# Fitting an antibody to a helical patch on alkylmercury lyase

How do you cover a greasy surface that has charges set into it? On alkylmercury lyase from *Paenarthrobacter*, one largely helical patch mixes alanines and leucines with glutamates. Burying the hydrocarbon is generally favorable, but stripping water from a carboxylate is costly, and a binder has to manage both at once.

The target sequence: MNAELLTIPGCPHAAPALELFSTALELEGIGVSVTVREISTEDQATAQSFRGSPTFTLNGADLFPSDADPAVTCRVYSTPDGLSGQPTLDTLRRNLQSRLPSANRSA

The starting antibody Fv: VH: EVQLVESGGGLVQPGGSLRLSCAASGFTSDEDFMSWVRQAPGKGPEWVANIYSPGNLTHYVDSVKGRFTISRDNAKNSLYLQMNSLRAEDTAVYYCARYNLNLGVFEYWGQGTLVTVSS VL: DIQMTQSPSSLSASVGDRVTVTCRASEFLLFGVNWYQQKPGKAPKVLIYATSNLLSGVPSRFSGSGSGTDFTLTISSLQPEDFATYYCQQHWPHRWTFGQGTKLEIK

Modelled complex:
Amino acid sequence: MNAELLTIPGCPHAAPALELFSTALELEGIGVSVTVREISTEDQATAQSFRGSPTFTLNGADLFPSDADPAVTCRVYSTPDGLSGQPTLDTLRRNLQSRLPSANRSA
Amino acid sequence: EVQLVESGGGLVQPGGSLRLSCAASGFTSDEDFMSWVRQAPGKGPEWVANIYSPGNLTHYVDSVKGRFTISRDNAKNSLYLQMNSLRAEDTAVYYCARYNLNLGVFEYWGQGTLVTVSS
Amino acid sequence: DIQMTQSPSSLSASVGDRVTVTCRASEFLLFGVNWYQQKPGKAPKVLIYATSNLLSGVPSRFSGSGSGTDFTLTISSLQPEDFATYYCQQHWPHRWTFGQGTKLEIK
């Protein structure tokens, strides 16, 4: 199981997003460390299907699927309080749960 | 607004125990980190422990693992730090703080409570 | 562990002066630093997150810059309320480390 955080250089949301992703994984009982991957060119964005910083992936799949074109840019997430540079912890946890096999019992 | 008020500090001998309390008000979310951050005389702050408020997810700085226990009573909006096997190097002002997970900062702090470990 | 070393340890300045405080990390910091202000007898107060982003209500005379291992806090025109101790803080999940502080005194 592979968890990655994709960011752009100098993203002010990268550190909070890493904390958010690590916390969500711990709460779901998923014992993996987050690997941070920096996306700095448009070719990299296309190759990774990167639709803005930060992007949260599990086994290469974007936890927040989007129709946006790949790009080296900031990403906007919808939250109950409006638009934000990262998702809520609750939404991230739910999206992690939806990607796990039904036989997976978080401890 | 958020208010954090620490209590329970005092003078204690090495090897002794002390329990700190933090009364919190103005919280509207149970999905936050509450933390203890200490500051020894003439030194910078040092993060000690945090707790994710709805559960038992806790983290500690290595120097206190096995000696300190952070806990929270959500019904009372209270945060605790049980400190056992105290050492002289634990002497500090202990602050209760709320960590803003979205900004990555210790955003709200109490006034602090002094713990002195001395013979 | 990551050590944060601030320079100078103290400095004296007059109202209206431009001052710069330096923070050096023992390792490369992908996510930069936060800056806190502490007045005698008070808890620290955060000024800047992610190297250069001012918290709401922080005066525009404060600015932050840097990358990698070297970071600065600048006050462009000192005011009487700015005499305090300033701390940098590196931001890596569960390894939050503060510098030893720079005390800014009135000349």

HC and LC mark the binder's heavy and light chains, each numbered sequentially rather than by an antibody scheme. Residues without a chain label belong to the target. All structures and binding effects here are computed, not measured. Each candidate is built from the best design so far, the incumbent, and compared with it.

## 1. HC Y52→S + LC H94→N

Predicted affinity falls after HC Y52→S + LC H94→N. In the incumbent, HC Y52 in CDR-H2 lies against L27 and L89, while LC H94 in CDR-L3 hydrogen-bonds to E19. The candidate cannot be placed reliably on the target. Shorter side chains may fall short at either site, but the pair does not separate their effects.

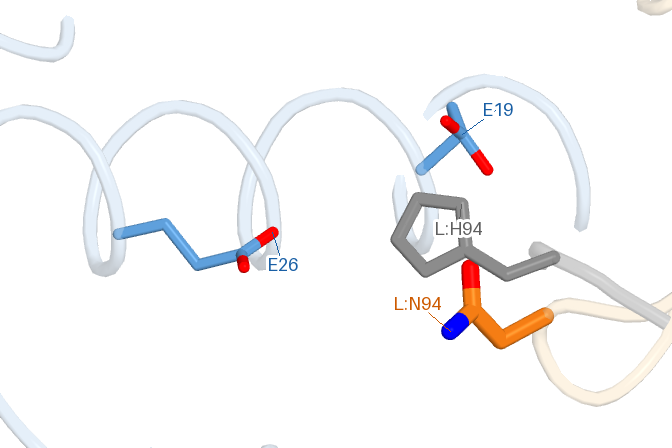
LC H94→N near target E19 and E26, with the variant laid onto the earlier design's pose, the old side chain gray, the new one orange and target residues blue. Dashes in these pictures mark polar contacts in a single prediction; the text counts only contacts that most of the models share.

## 2. HC L103→K

As for HC L103→K, it is predicted to bind much like the incumbent, which stays. This CDR-H3 position only grazes P16, whether it holds leucine or lysine. It is probably exposed enough for the new charge to remain in water.

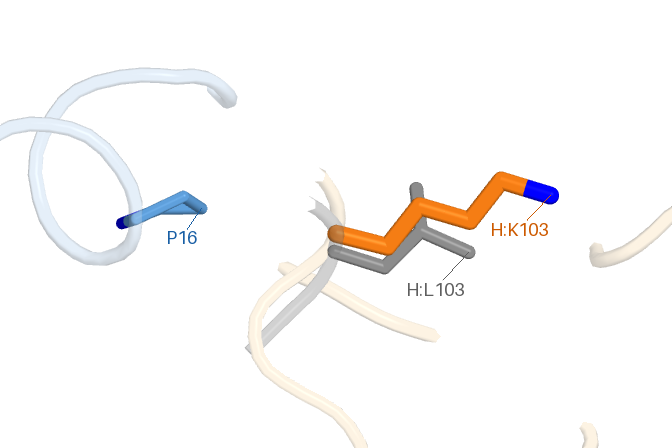
HC L103→K beside target P16.

## 3. HC Y52→W

If HC Y52→W is applied, binding is expected to go down. Tyrosine rests against L27 and L89, whereas the tryptophan variant has no trustworthy pose. Leucines generally welcome an aromatic neighbor, so the likely trouble is the size or shape of the double ring.

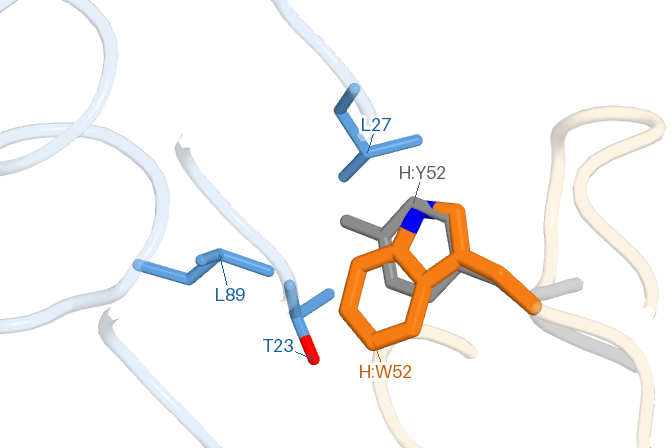
HC Y52→W with target T23, L27 and L89.

## 4. HC Y99→L

With HC Y99→L, the design ranks far above the incumbent in predicted binding and takes its place. The CDR-H3 tyrosine lies against E19, yet its replacement makes no consistent target contact.

The new contacts appear elsewhere. HC E31 meets T88 and hydrogen-bonds to the backbone of L89, and the backbone of HC N102 bonds to H13. Meanwhile HC L101 leaves E19, HC N102 loses its bond to Q86, and LC H91 leaves A15. Removing tyrosine from beside the carboxylate may let the whole interface settle more comfortably.

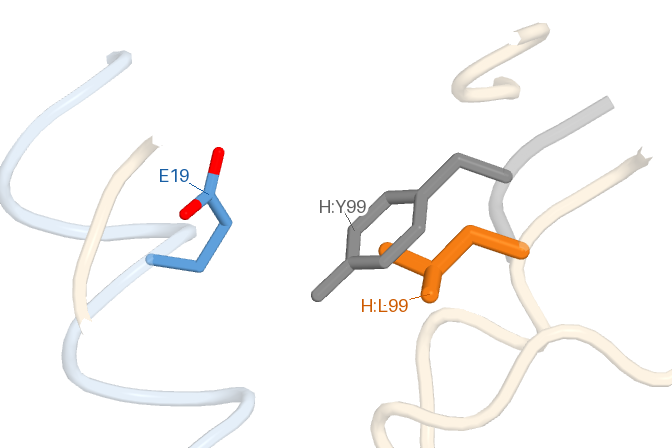
HC Y99→L beside target E19.

## 5. HC E31→P + LC F31→E

The computed verdict on HC E31→P + LC F31→E is a large loss. In CDR-H1, HC E31 contacts T88 and L89 and hydrogen-bonds to the backbone of L89 and D90. In CDR-L1, LC F31 covers A14, A15, L18 and V36.

No dependable pose emerges, but chemistry makes both mutations suspect. Proline cannot reproduce glutamate's hydrogen bonds, and a carboxylate is a poor cover for a nonpolar patch.

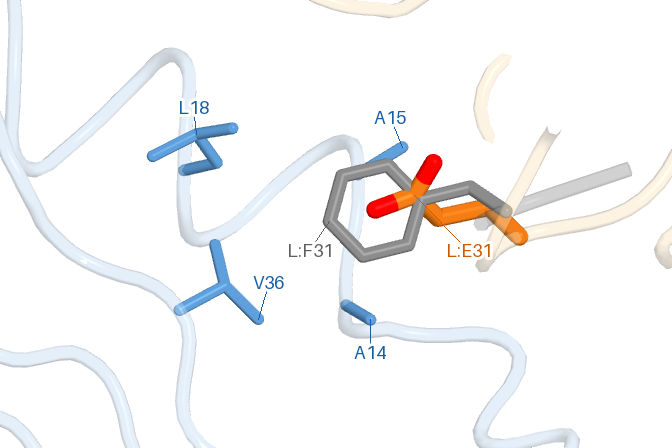
LC F31→E with target A14, A15, L18 and V36.

## 6. HC F33→E + LC P93→E

Modelled affinity drops sharply after HC F33→E + LC P93→E. The incumbent sets HC F33 of CDR-H1 against E19 and T23, and LC P93 of CDR-L3 against L18 and S22. The candidate's placement is uncertain. Both mutations replace nonpolar surface with negative charge near E19, so repulsion and lost packing are plausible causes.

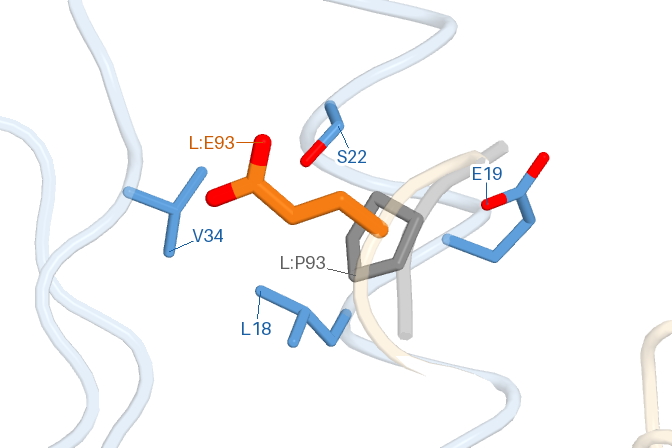
LC P93→E with target L18, E19, S22 and V34.

## 7. HC E31→V + HC L103→V

For HC E31→V + HC L103→V, the prediction is looser binding. HC V31 still touches L89 but gives up T88 and the hydrogen bonds to the backbone of L89 and D90. HC V103 skims P16, as leucine does. The missing bonds are the more visible explanation, although neither mutation is tested alone.

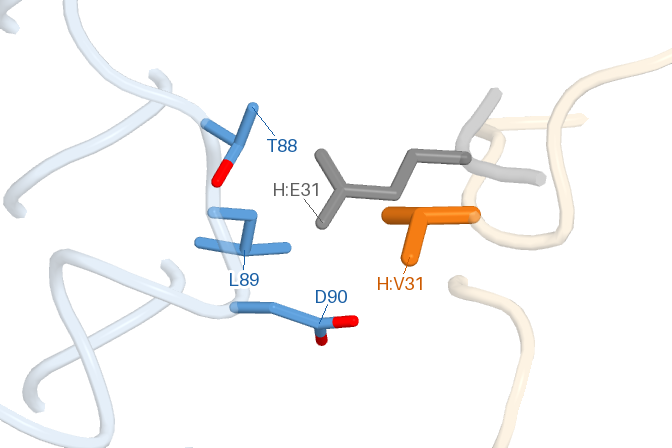
HC E31→V with target T88, L89 and D90.

## 8. HC L103→Y + LC F31→Y

Apply HC L103→Y + LC F31→Y, and predicted binding goes down steeply. HC L103 makes only glancing contact with P16, while LC F31 covers the nonpolar patch of A14, A15, L18 and V36. An added hydroxyl could be costly to bury there, or the larger ring could disturb CDR-H3. Without a reliable pose, both remain guesses.

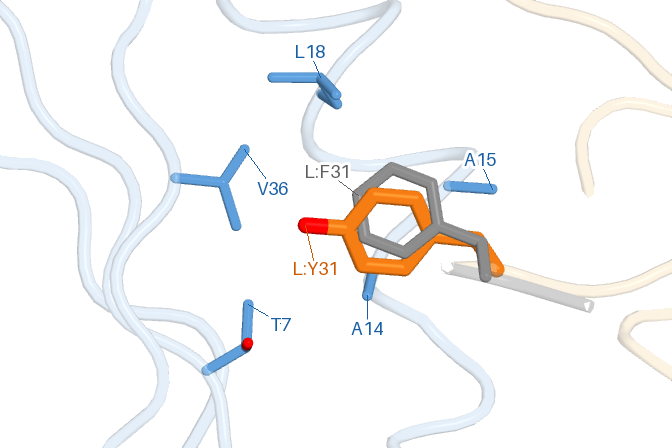
LC F31→Y with target T7, A14, A15, L18 and V36.

## 9. HC L101→M + LC W96→R

With HC L101→M + LC W96→R, the design is predicted to outrank the incumbent as a binder, and both mutations carry forward. In CDR-L3, LC W96 simply leans on E19, whereas LC R96 forms a salt bridge with it. In CDR-H3, HC M101 keeps the backbone hydrogen bond that leucine makes to Q86.

Around them, HC N102 regains its bond to Q86, LC H91 returns to A15 and LC P93 reaches E19. HC E31 loses T88, and LC H94 loses a backbone bond to E19. Giving the carboxylate a positive partner is an appealing explanation, though methionine may contribute too.

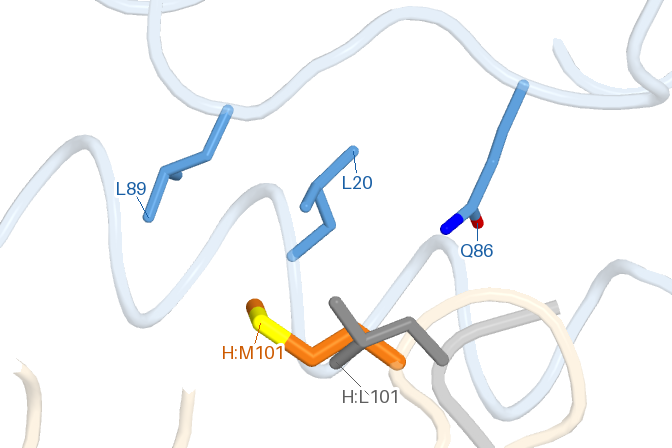
HC L101→M with target L20, Q86 and L89.

## 10. HC N102→E + LC H91→N

HC N102→E + LC H91→N earns a neutral computed verdict and is not kept. In CDR-H3, HC E102 trades asparagine's hydrogen bond to Q86 for faint contact with P16 and Q86. In CDR-L3, LC N91 meets A15 just as histidine does.

HC Y52 gains T23, while HC M101 loses its bond to Q86, LC P93 leaves S22 and LC H94 leaves T23. The bonds to Q86 appear dispensable here, or else their loss is offset.

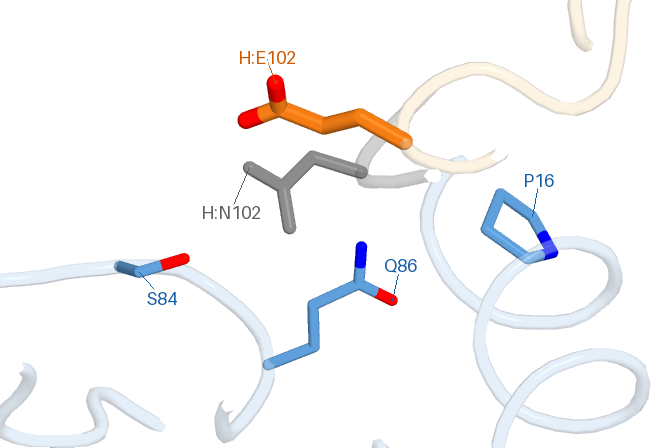
HC N102→E with target P16, S84 and Q86.

## 11. LC F31→Y + LC H91→F

Expected affinity is reduced after LC F31→Y + LC H91→F. LC Y31 holds A14, A15 and V36 but loses L18, while LC F91 extends beyond A15 to P16 and E19. LC L30 also slips off V36, and LC P93 off S22.

The wider reach of LC F91 may come at the expense of neighboring contacts. Both candidates carrying LC Y31 fare poorly, which hints at a preference for phenylalanine, but each includes a second mutation.

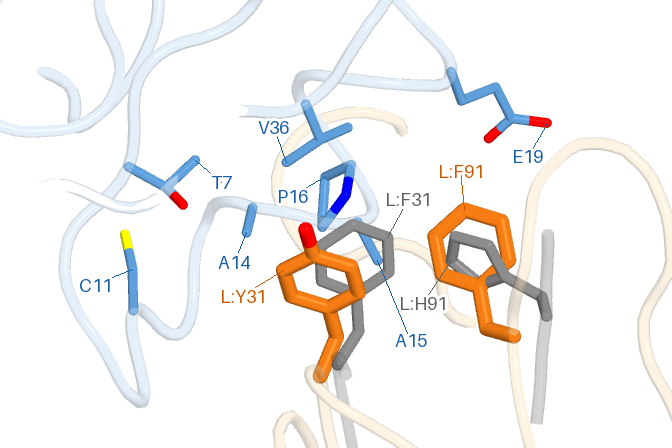
LC F31→Y + LC H91→F with target T7, C11, A14, A15, P16, E19 and V36.

## 12. HC L99→F + LC P93→G

In the case of HC L99→F + LC P93→G, modelled binding roughly matches the incumbent's, so neither mutation is adopted. HC L99 brushes E19, and phenylalanine brushes both P16 and E19. Glycine keeps only a trace of proline's contact with L18 and E19, and none with S22.

Elsewhere, HC N50 bonds to E19, HC M101 meets L20 and LC W92 reaches V36. These gains may balance the losses, which include HC N102's bond to Q86 and LC H94's hold on T23 and E26. Since a ring is tolerated at HC 99 here, bulk alone may not explain tyrosine's disadvantage.

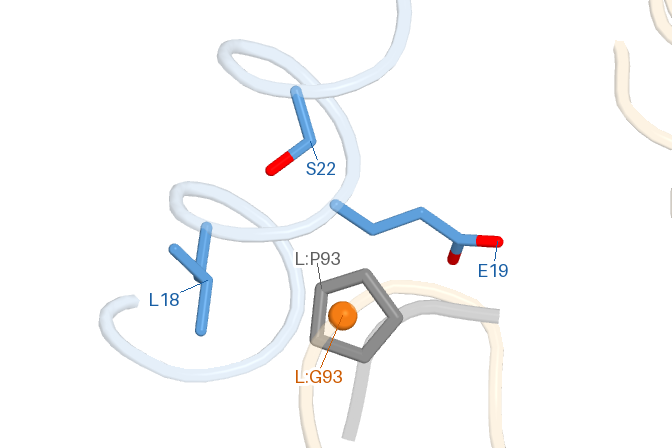
LC P93→G with target L18, E19 and S22.

## 13. HC L103→M + LC H91→N

If the binder takes HC L103→M + LC H91→N, binding is predicted to fall a long way. Locally, little changes: methionine skims P16 as leucine does, and asparagine retains A15. Farther off, HC Y52 gains T23, LC P93 loses S22, and LC H94 loses T23 and its hydrogen bond to E26. Similar shifts occur in neutral candidates, so the contacts do not explain a drop this large.

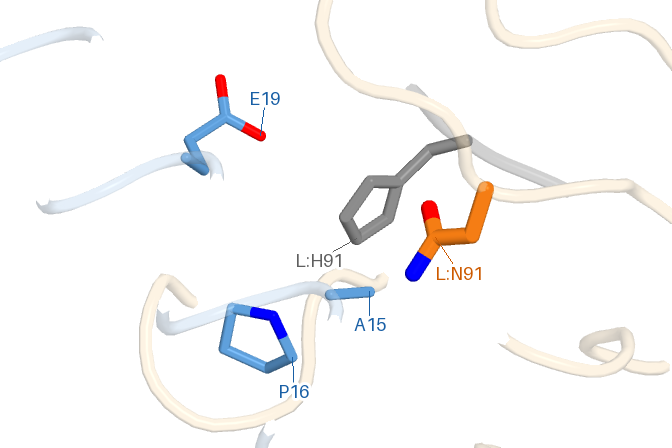
LC H91→N with target A15, P16 and E19.

## 14. HC F33→Y

With HC F33→Y, the design sits alongside the incumbent in predicted binding, and phenylalanine stays. Tyrosine preserves the contact with T23, adds a hydrogen bond to it and reaches E19. HC Y52 also gains T23, but HC M101 loses its bond to Q86, LC P93 leaves S22 and LC H94 leaves T23. The new bond may merely repay those losses and the cost of taking a hydroxyl out of water.

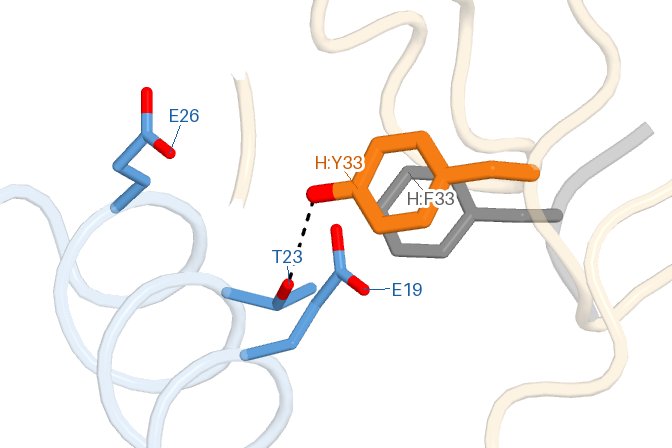
HC F33→Y with target E19, T23 and E26.

## 15. HC N102→E + LC P93→V

The computed verdict on HC N102→E + LC P93→V is a gain, making this the new incumbent. HC E102 gives up the hydrogen bond to Q86 and only brushes P16, S84 and Q86. LC V93 rests on L18 alone, where proline spans L18, E19 and S22. LC W92 gains V36, and LC H94 loses T23.

A branched hydrocarbon may seat CDR-L3 better against L18 and V36. Still, HC E102 has a different partner in its earlier, neutral appearance, so valine cannot take sole credit.

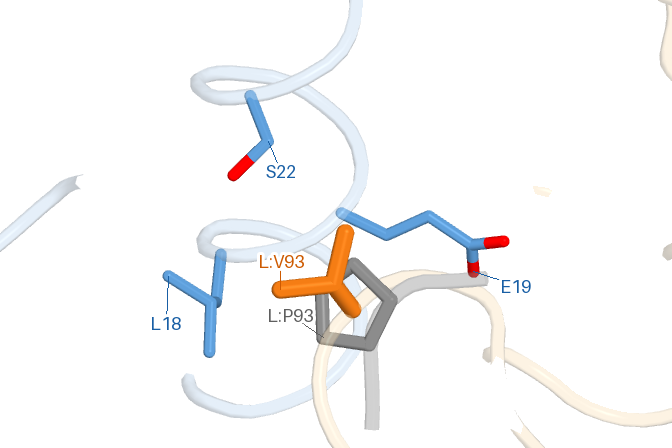
LC P93→V with target L18, E19 and S22.

## 16. HC N50→L

Predicted affinity is essentially unchanged after HC N50→L, and the incumbent stands. Asparagine and leucine at this CDR-H2 position both sit at the fringe of E19, probably too far out for their difference in polarity to matter.

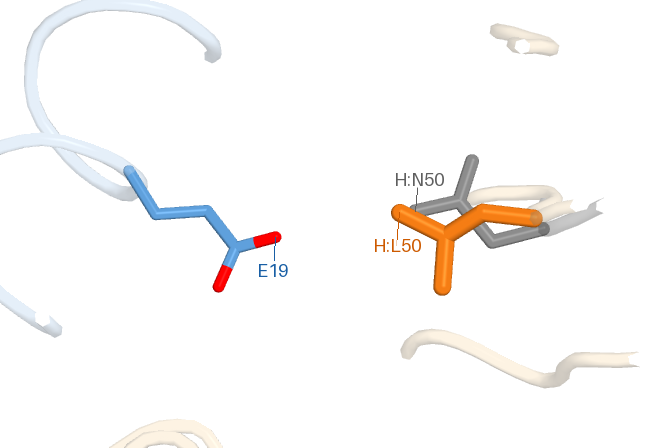
HC N50→L beside target E19.

## 17. HC L57→Y + LC L30→I

As for HC L57→Y + LC L30→I, the pair is expected to bind more loosely and is dropped. In CDR-H2, HC L57 lies across T23, E26 and L27, while tyrosine misses T23. In CDR-L1, LC I30 keeps leucine's contact with V36. A flat ring may follow the helix less closely, though isoleucine's different branching could also matter.

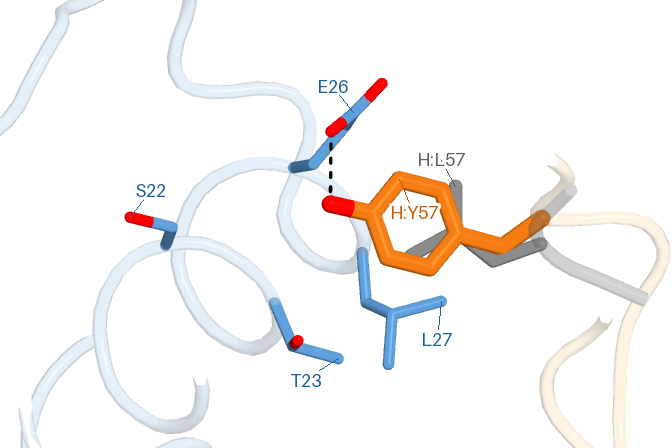
HC L57→Y with target S22, T23, E26 and L27.

## What this target wants

The best design is candidate 15, predicted to bind far better than the start. It carries HC Y99→L + HC L101→M + HC N102→E + LC P93→V + LC W96→R.

Its sequence: VH: EVQLVESGGGLVQPGGSLRLSCAASGFTSDEDFMSWVRQAPGKGPEWVANIYSPGNLTHYVDSVKGRFTISRDNAKNSLYLQMNSLRAEDTAVYYCARLNMELGVFEYWGQGTLVTVSS VL: DIQMTQSPSSLSASVGDRVTVTCRASEFLLFGVNWYQQKPGKAPKVLIYATSNLLSGVPSRFSGSGSGTDFTLTISSLQPEDFATYYCQQHWVHRRTFGQGTKLEIK

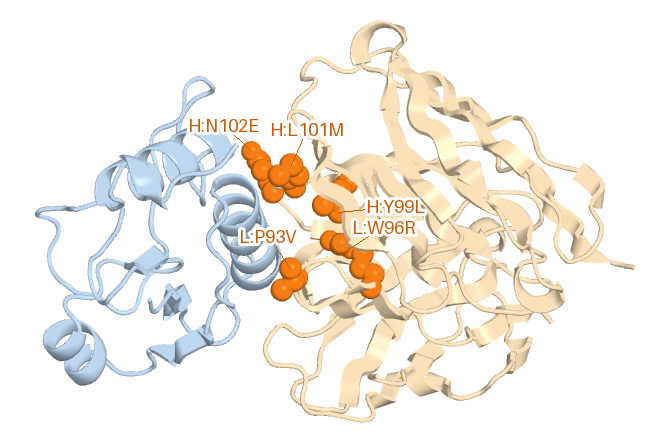
The whole final complex, with the target pale blue, the binder pale orange and side chains that differ from the start as orange spheres.

The predictions favor nonpolar cover for the target's hydrocarbon. LC F31, LC L30, LC W92 and LC V93 share the patch formed by A14, A15, L18 and V36, flanked by LC H91 on A15 and LC A50 on P12. Farther along, HC F33 meets T23, HC L57 spans T23, E26 and L27, and HC Y52 covers L27 and L89.

For the glutamates, they favor polar partners: a positive charge at LC R96 and a hydrogen bond from LC H94 for E19, and a hydrogen bond from HC H59 for E26. Beside E19, leucine is strongly preferred to tyrosine at HC 99, the only improvement traced to a single mutation.

They argue against tryptophan at HC 52. Less certainly, because the mutations come in pairs, they also discourage serine there, acids at LC 31, LC 93 and HC 33, tyrosine at LC 31 and HC 57, and nonpolar replacements for HC E31. Overall, they favor close nonpolar fit and well-partnered carboxylates over simply adding contacts.